Target, the EfeO-type cupredoxin-like domain-containing protein from Rhodospirillaceae bacterium: MNYLTYAAFSLFALAALPTVSIFNLAGSAWAQNASAHSITISHRKVQGKNTLQVTQGDQVELKWQTDEIVKLHLHGYDIEQTVTPGKTRTMKFKAKATGRFPVTSHGFGGGKGHSHGSGALFYIEVHPK

Starting antibody Fv, numbered sequentially along each chain: VH: QVQLVQSGAEVKKPGASVKVSCETSGYIFDDDIISWVRQAPGHGLEWMGWILYEDDSTNYAQKLQGRVTMTTDTSTSTAYMELRSLRSDDTAVYYCARGSVTNPGDYYWGQGTLVTVSS VL: DIQMTQSPSSVSASVGDRVTITCRASQGIYDDLAWFQHKPGKAPKLLIYAADNLQSGVPSRFSGSGSGTDFTLTISSLQPEDFATYYCQQLRGATWTFGQGTRLEIK

Predicted starting complex, target first:
Amino acid sequence: MNYLTYAAFSLFALAALPTVSIFNLAGSAWAQNASAHSITISHRKVQGKNTLQVTQGDQVELKWQTDEIVKLHLHGYDIEQTVTPGKTRTMKFKAKATGRFPVTSHGFGGGKGHSHGSGALFYIEVHPK
Amino acid sequence: QVQLVQSGAEVKKPGASVKVSCETSGYIFDDDIISWVRQAPGHGLEWMGWILYEDDSTNYAQKLQGRVTMTTDTSTSTAYMELRSLRSDDTAVYYCARGSVTNPGDYYWGQGTLVTVSS
Amino acid sequence: DIQMTQSPSSVSASVGDRVTITCRASQGIYDDLAWFQHKPGKAPKLLIYAADNLQSGVPSRFSGSGSGTDFTLTISSLQPEDFATYYCQQLRGATWTFGQGTRLEIK
Repeated sequence: MNYLTYAAFSLFALAALPTVSIFNLAGSAWAQNASAHSITISHRKVQGKNTLQVTQGDQVELKWQTDEIVKLHLHGYDIEQTVTPGKTRTMKFKAKATGRFPVTSHGFGGGKGHSHGSGALFYIEVHPK
Repeated sequence: QVQLVQSGAEVKKPGASVKVSCETSGYIFDDDIISWVRQAPGHGLEWMGWILYEDDSTNYAQKLQGRVTMTTDTSTSTAYMELRSLRSDDTAVYYCARGSVTNPGDYYWGQGTLVTVSS
Repeated sequence: DIQMTQSPSSVSASVGDRVTITCRASQGIYDDLAWFQHKPGKAPKLLIYAADNLQSGVPSRFSGSGSGTDFTLTISSLQPEDFATYYCQQLRGATWTFGQGTRLEIK
């Protein structure tokens, strides 16, 4: 149920109460649930944290940057995305399934060193509400 | 089985532009890349740049920045390379090559296009 | 840009000889290296991909080795059709630079 719908219904007697409550709650939840997540790959490793934790139902945006051409595969959600140097590419999905989902990579030219050691470049952890 | 067919030879004057086409046959995957390579007489192979079919993202050799533009037309499976402000040392055979991010052995070349720049 | 240096610039050899051509990268490129054969008037031909994988249809006398910065193309027993110019190309970086080439000539 959309909070904005209730704001519209509050016009004659309760407009101030539902409208204010809906916007305040939406503002807080929106900032935490809608953040874009920038991920930089350099030397076949993600820079910084290699795990992103999100909540089931979140609208997730992953913004990828790389120092070489790679093809990424988010397992579980089966999203593939080619990323090239100099252009940010975005994976978008709704985090419906809970669990720990690896992101693996394939490189042009060879592939040795991609997903080195663990078989995964990055992880998405989707926690139950 | 993949074939790359390039446009025919061109003769240009200094200061002009040239646009070479490269038509591919067979299935084009999201991660297919067209690379452009040239060889001037008496010189080795020189990488000019690449373009990703999926989204037209490009990267060019530093010495060619500002003079080269690479584009694709996915409806005709054709890649284009335009070189502007031609000089006599741009005289070369120009090749397109197709590669795949997931299959590095899938690396195929066009037949080459001679571009001659002379006054 | 990653610079690729080939050695030697040219080599004279006889049919049946073993020939070794080297390629050195200015920084690590893992195994992201291809070897090409190029004859006048023809498009380059892929011989080796990913440093050591023989392309389909290429004779087994060709082999590649190396990783990191140092790579080798070997022709174990030279044939008349192998006289050509050979190039390495790195595919690791944002740019895909070639070595300057090695001209293989009949002695």

All structures and outcomes here were computed, and none was measured.

## Mutant 1

With light-chain D32S, the antibody was predicted to bind far better than the starting design. The aspartate had formed a salt bridge with target R44 but sat close to the like charge of target E68. Serine hydrogen-bonded to target R44 and the backbone of target G109. Relief of charge repulsion probably explained much of the gain, and this mutant became the baseline.

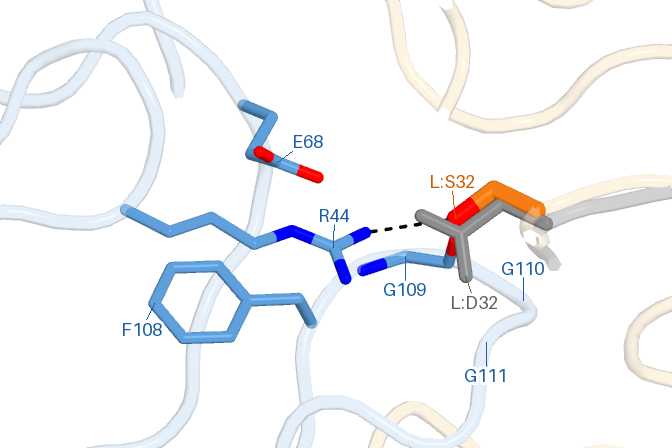
Light-chain D32S, with the old side chain in gray, the new one in orange, and target residues including R44, E68 and G109 in blue. Here and below, any dashes link polar atoms that lie close in one sampled model; a bond that most other predictions lack is treated as absent in the text.

## Mutant 2

Light-chain D31K was predicted to bind worse than the baseline and was dropped. D31 had paired with target R44 and hydrogen-bonded to the backbone of target K112, whereas lysine found no stable partner. The salt bridge from light-chain D52 to target K112 also disappeared. A positive charge seemed a poor match for these basic neighbours.

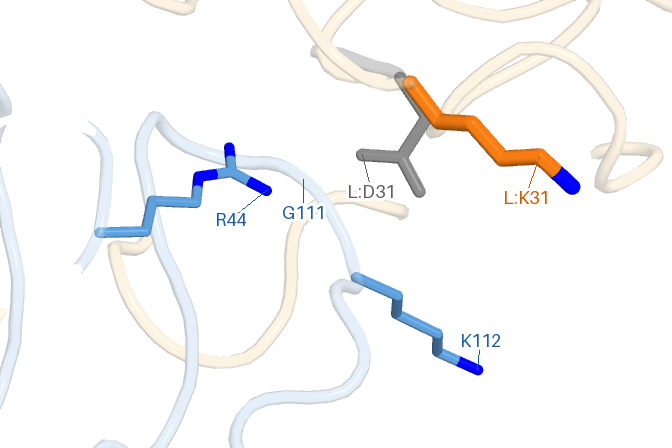
Light-chain D31K beside target R44, G111 and K112.

## Mutant 3

Heavy-chain S57A with light-chain R92I gave worse predicted binding, so the baseline stood. Alanine still touched target T84 but no longer K87. Isoleucine lay against target E68 without the arginine's salt bridge to target D67. Elsewhere, heavy-chain E54 lost its salt bridge to target R89. This mutant alone could not show which replacement was responsible.

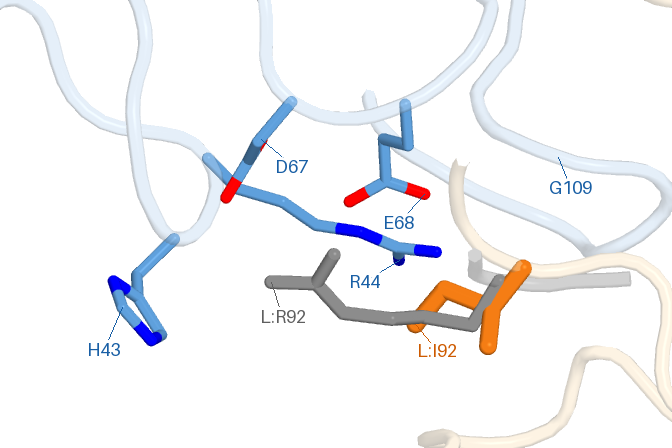
Light-chain R92I near target R44, D67 and E68.

## Mutant 4

The pairing of heavy-chain P104Q and light-chain R92D was predicted to bind far worse and was discarded. Glutamine kept the proline's contact with target G110 and added a hydrogen bond to the backbone of target G111. Aspartate gave up the salt bridge to target D67 and put a negative charge beside target E68. That repulsion was a plausible cause, though it was not tested separately.

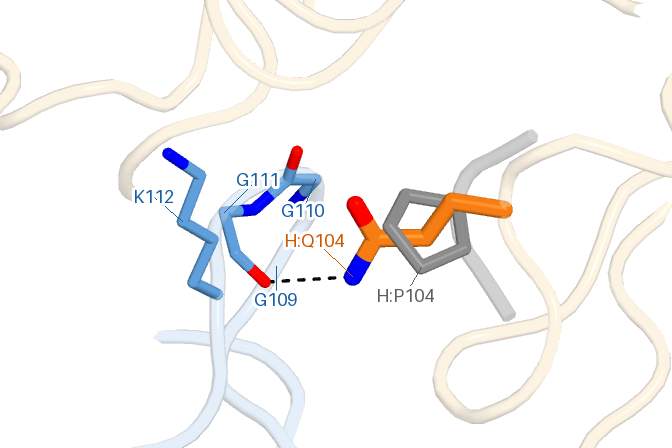
Heavy-chain P104Q with target G109 through K112.

## Mutant 5

Heavy-chain G99L, combined with light-chain D31K and W96F, was predicted to bind better. Leucine reached target F108 from a position where glycine had made no lasting contact. Phenylalanine retained the tryptophan's contact with target I69 and also met target F108, as did heavy-chain I33 and V101. Lysine only grazed target F108 and G109, forfeiting the aspartate's bonds to target R44 and K112.

Because light-chain D31K alone had been unfavorable, the gain probably came from hydrophobic packing around target F108. All three replacements entered the baseline.

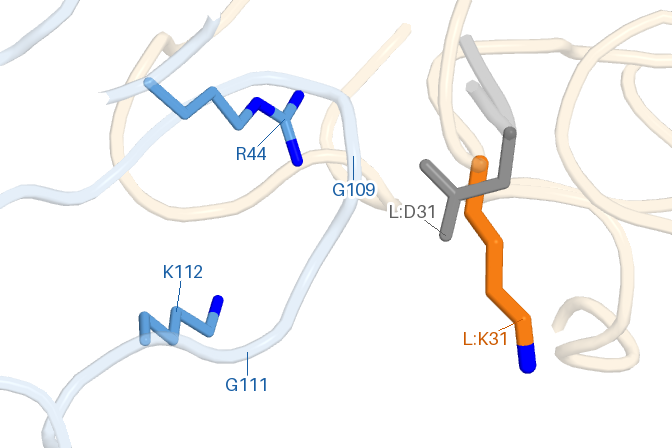
Light-chain D31K among target R44, G109, G111 and K112.

## Mutant 6

Predicted binding was far worse with heavy-chain L52R and P104L, and neither was kept. In the baseline, L52 had rested against target T82 and P104 against target F108. The mutant could not be placed reliably on the target, so there were no new contacts to explain the result.

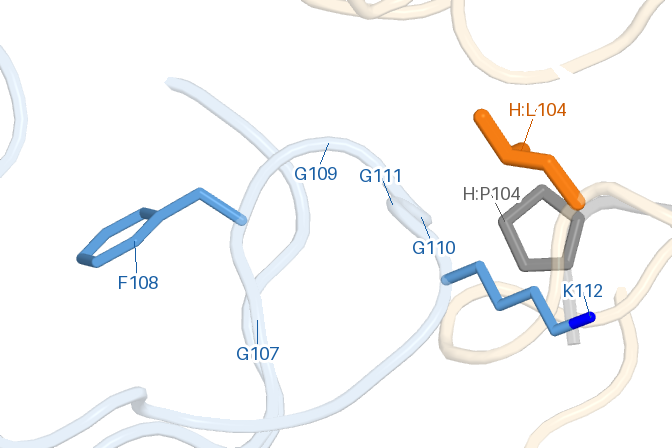
Heavy-chain P104L with target G107 through K112.

## Mutant 7

On its own, heavy-chain S57A was predicted to bind about as well as the baseline, which stayed in place. The serine's hydrogen bond to target R89 gave way to alanine packing against target T84. Heavy-chain W50 gained contact with target P85, while heavy-chain P104 lost contact with target F108. The hydroxyl appeared dispensable, hinting that light-chain R92I had been the liability in mutant 3, albeit on a different baseline.

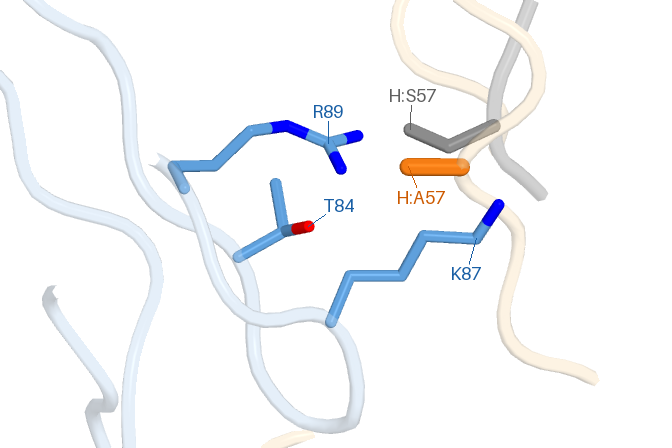
Heavy-chain S57A next to target T84, K87 and R89.

## Mutant 8

A mutant carrying heavy-chain E54G and S100N was predicted to bind better and became the baseline. E54 had hydrogen-bonded to target Q81 and S100 had brushed target F108, yet neither new residue held a consistent contact.

The new contacts lay elsewhere: heavy-chain D56 formed a salt bridge with target K87, and heavy-chain D31 and W50 met target T82 and P85, respectively. Others were lost, including that between heavy-chain I33 and target F108. The loops may have settled more favorably, but neither replacement could be credited individually.

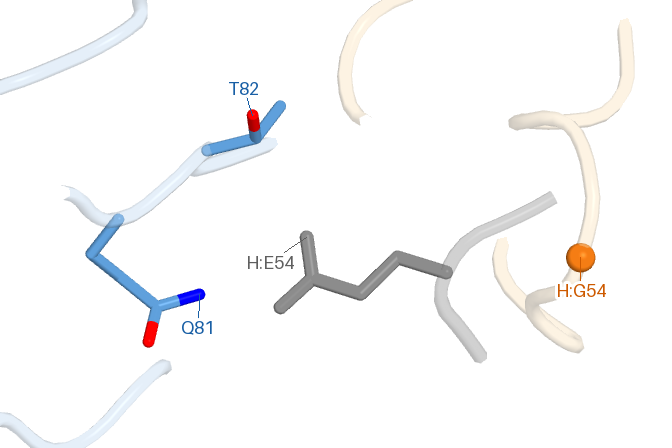
Heavy-chain E54G alongside target Q81 and T82.

## Mutant 9

Heavy-chain D30N plus light-chain S32G left predicted binding essentially unchanged, and neither was adopted. Asparagine lost the salt bridge to target K71. Glycine lost the hydrogen bond to target R44 and only skimmed target F108 and G109. New packing by heavy-chain V101 against target G107 and light-chain K31 against target G109 may have compensated. The result fitted the idea that removing the aspartate had mattered more in mutant 1 than adding serine.

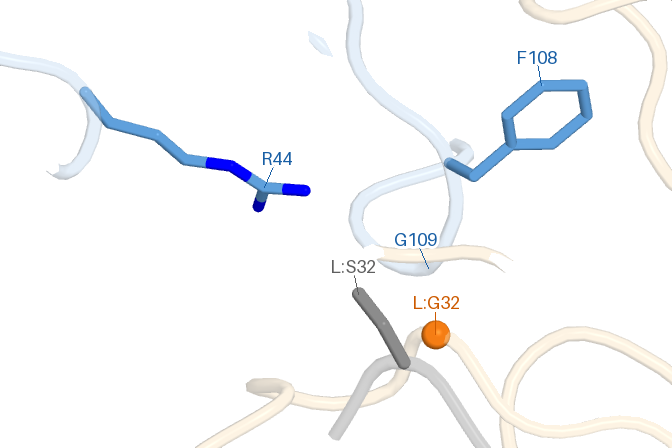
Light-chain S32G near target R44, F108 and G109.

## Mutant 10

Together, heavy-chain P104T and light-chain G93L made predicted binding worse and were set aside. Threonine touched target G110 as proline had, and added hydrogen bonds to its backbone. Leucine pressed against target D67, which glycine had scarcely reached. These added contacts did not explain the decline, although a less rigid loop or a hydrophobic group beside a carboxylate could have carried a cost.

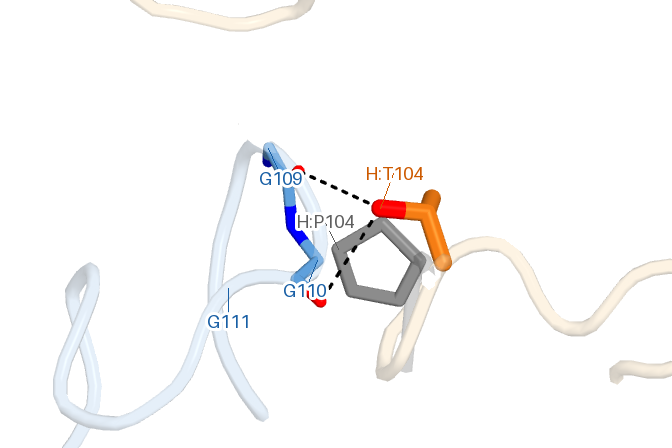
Heavy-chain P104T beside target G109, G110 and G111.

## Mutant 11

With heavy-chain L52F and P104Y, the antibody was predicted to bind much like the baseline, which was retained. Phenylalanine covered target T82 and T84 as leucine had. Tyrosine extended the proline's contact with target G110 to G109 and added a backbone hydrogen bond. The pose shifted, however, separating heavy-chain D30 from target K71 and heavy-chain W50 from target I69. Gains and losses apparently cancelled.

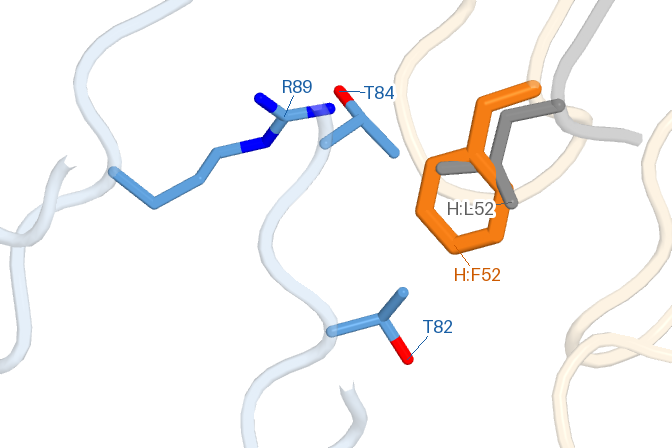
Heavy-chain L52F with target T82, T84 and R89.

## Mutant 12

Light-chain R92T made no appreciable difference to predicted binding and was not carried forward. Arginine had formed salt bridges with target D67 and E68, while threonine made only glancing contact with the latter. Those bridges therefore seemed to contribute little net benefit in this baseline, perhaps because charged groups must shed water to pair.

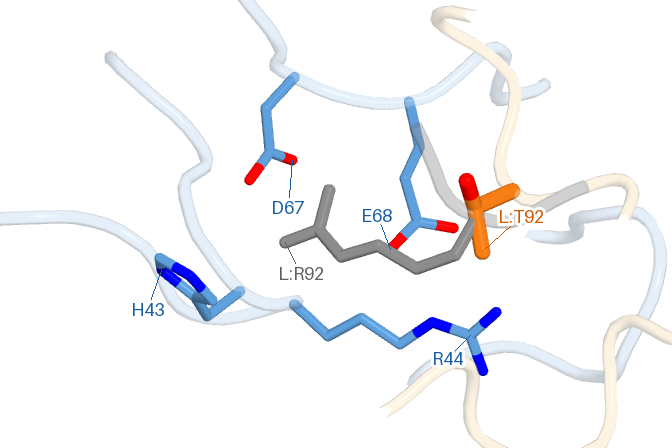
Light-chain R92T near target H43, R44, D67 and E68.

## Mutant 13

The combination of heavy-chain D56Q and V101I with light-chain R92H was predicted to bind far worse and was rejected. Glutamine lost the salt bridge to target K87, and histidine offered a hydrogen bond to target E68 in place of the arginine's salt bridges. Isoleucine kept the valine's contact with target I69 and also reached target T82 and F108, while heavy-chain D30, D31 and W50 lost contacts. Either lost charge pairing or displacement by the bulkier side chain could have contributed.

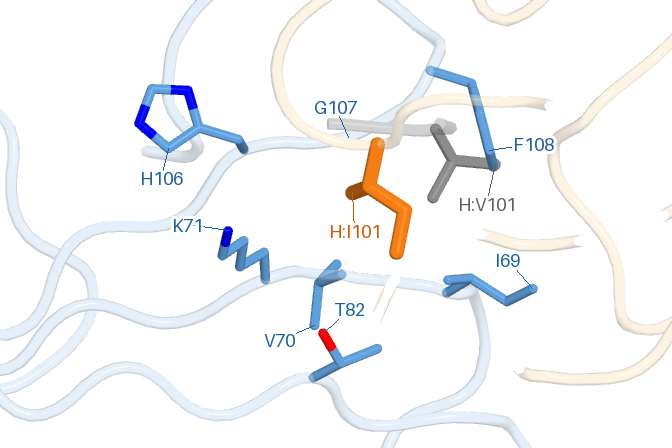
Heavy-chain V101I, with the old binder laid onto the new pose, among target residues including I69, T82 and F108.

## Mutant 14

Heavy-chain D30N and D56E with light-chain Y30H produced far worse predicted binding, leaving the baseline unchanged. The heavy-chain replacements lost the salt bridges to target K71 and K87, respectively, even though glutamate preserved the charge. Histidine stayed against target R44 but lacked the tyrosine's hydrogen bond to the backbone of target H43. Since heavy-chain D30N had been tolerated in mutant 9, the other replacements were the likelier causes.

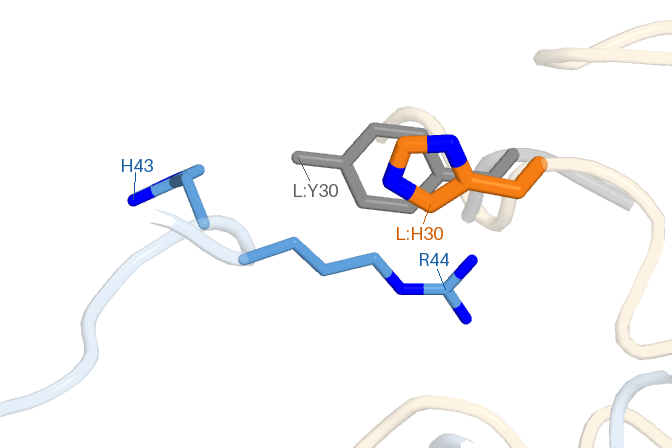
Light-chain Y30H next to target H43 and R44.

## Mutant 15

Heavy-chain V101N was predicted to bind worse and was not kept. Valine had packed against target I69, whereas asparagine made only marginal contact with target I69, F108, G109 and G110. A polar amide was probably a poor substitute on this hydrophobic patch.

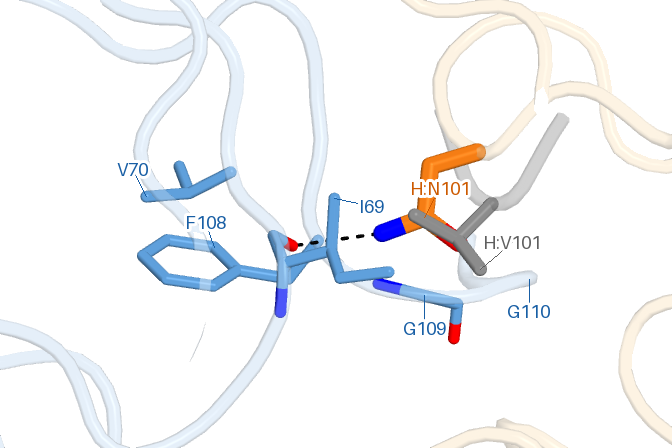
Heavy-chain V101N among target I69, V70, F108, G109 and G110.

## What the predictions favored

The best design overall was mutant 8, predicted to bind far better than the start. It carried heavy-chain E54G, G99L and S100N with light-chain D31K, D32S and W96F.

Its sequence: VH: QVQLVQSGAEVKKPGASVKVSCETSGYIFDDDIISWVRQAPGHGLEWMGWILYGDDSTNYAQKLQGRVTMTTDTSTSTAYMELRSLRSDDTAVYYCARLNVTNPGDYYWGQGTLVTVSS VL: DIQMTQSPSSVSASVGDRVTITCRASQGIYKSLAWFQHKPGKAPKLLIYAADNLQSGVPSRFSGSGSGTDFTLTISSLQPEDFATYYCQQLRGATFTFGQGTRLEIK

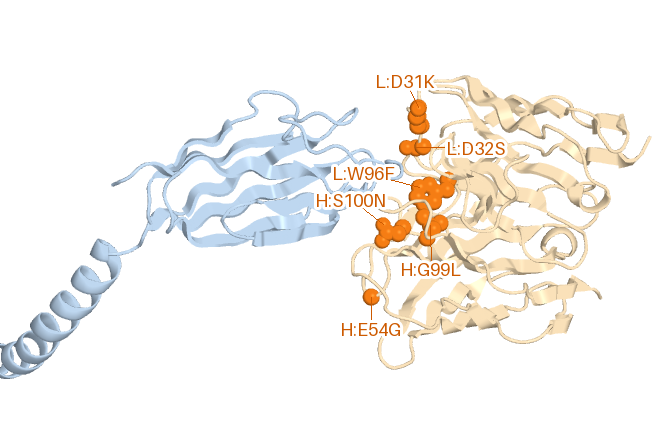
The whole final complex, with the target in pale blue, the binder in pale orange and side chains that differ from the start as orange spheres.

In the confidently predicted final interface, heavy-chain I33, W50 and V101 gathered around target I69, and heavy-chain W50 and L52 covered target T82, T84 and P85. Heavy-chain D30, D55 and D56 supplied negative charges for target K71, K87 and R89. Light-chain Y30 and S32 engaged the region of target H43 and R44, while light-chain R92 paired with target D67 and E68.

The predictions most clearly favored a small, uncharged residue at light-chain 32 and hydrophobic valine over asparagine at heavy-chain 101. At light-chain 31 they preferred aspartate when it was compared directly with lysine, although the final design carried lysine. Less certainly, combined replacements pointed to keeping aspartate at heavy-chain 56 and tyrosine at light-chain 30. They also supported leucine at heavy-chain 99 with phenylalanine at light-chain 96, though their contacts with target F108 did not persist in the final model. Heavy-chain 57 tolerated alanine, and light-chain 92 tolerated threonine.

The predictions argued against placing acidic side chains near target E68 or swapping hydrophobic packing on target I69 for a polar group. They also gave no reason to replace heavy-chain P104: no mutant that did so improved predicted binding, even with extra hydrogen bonds to the target's glycine-rich loop.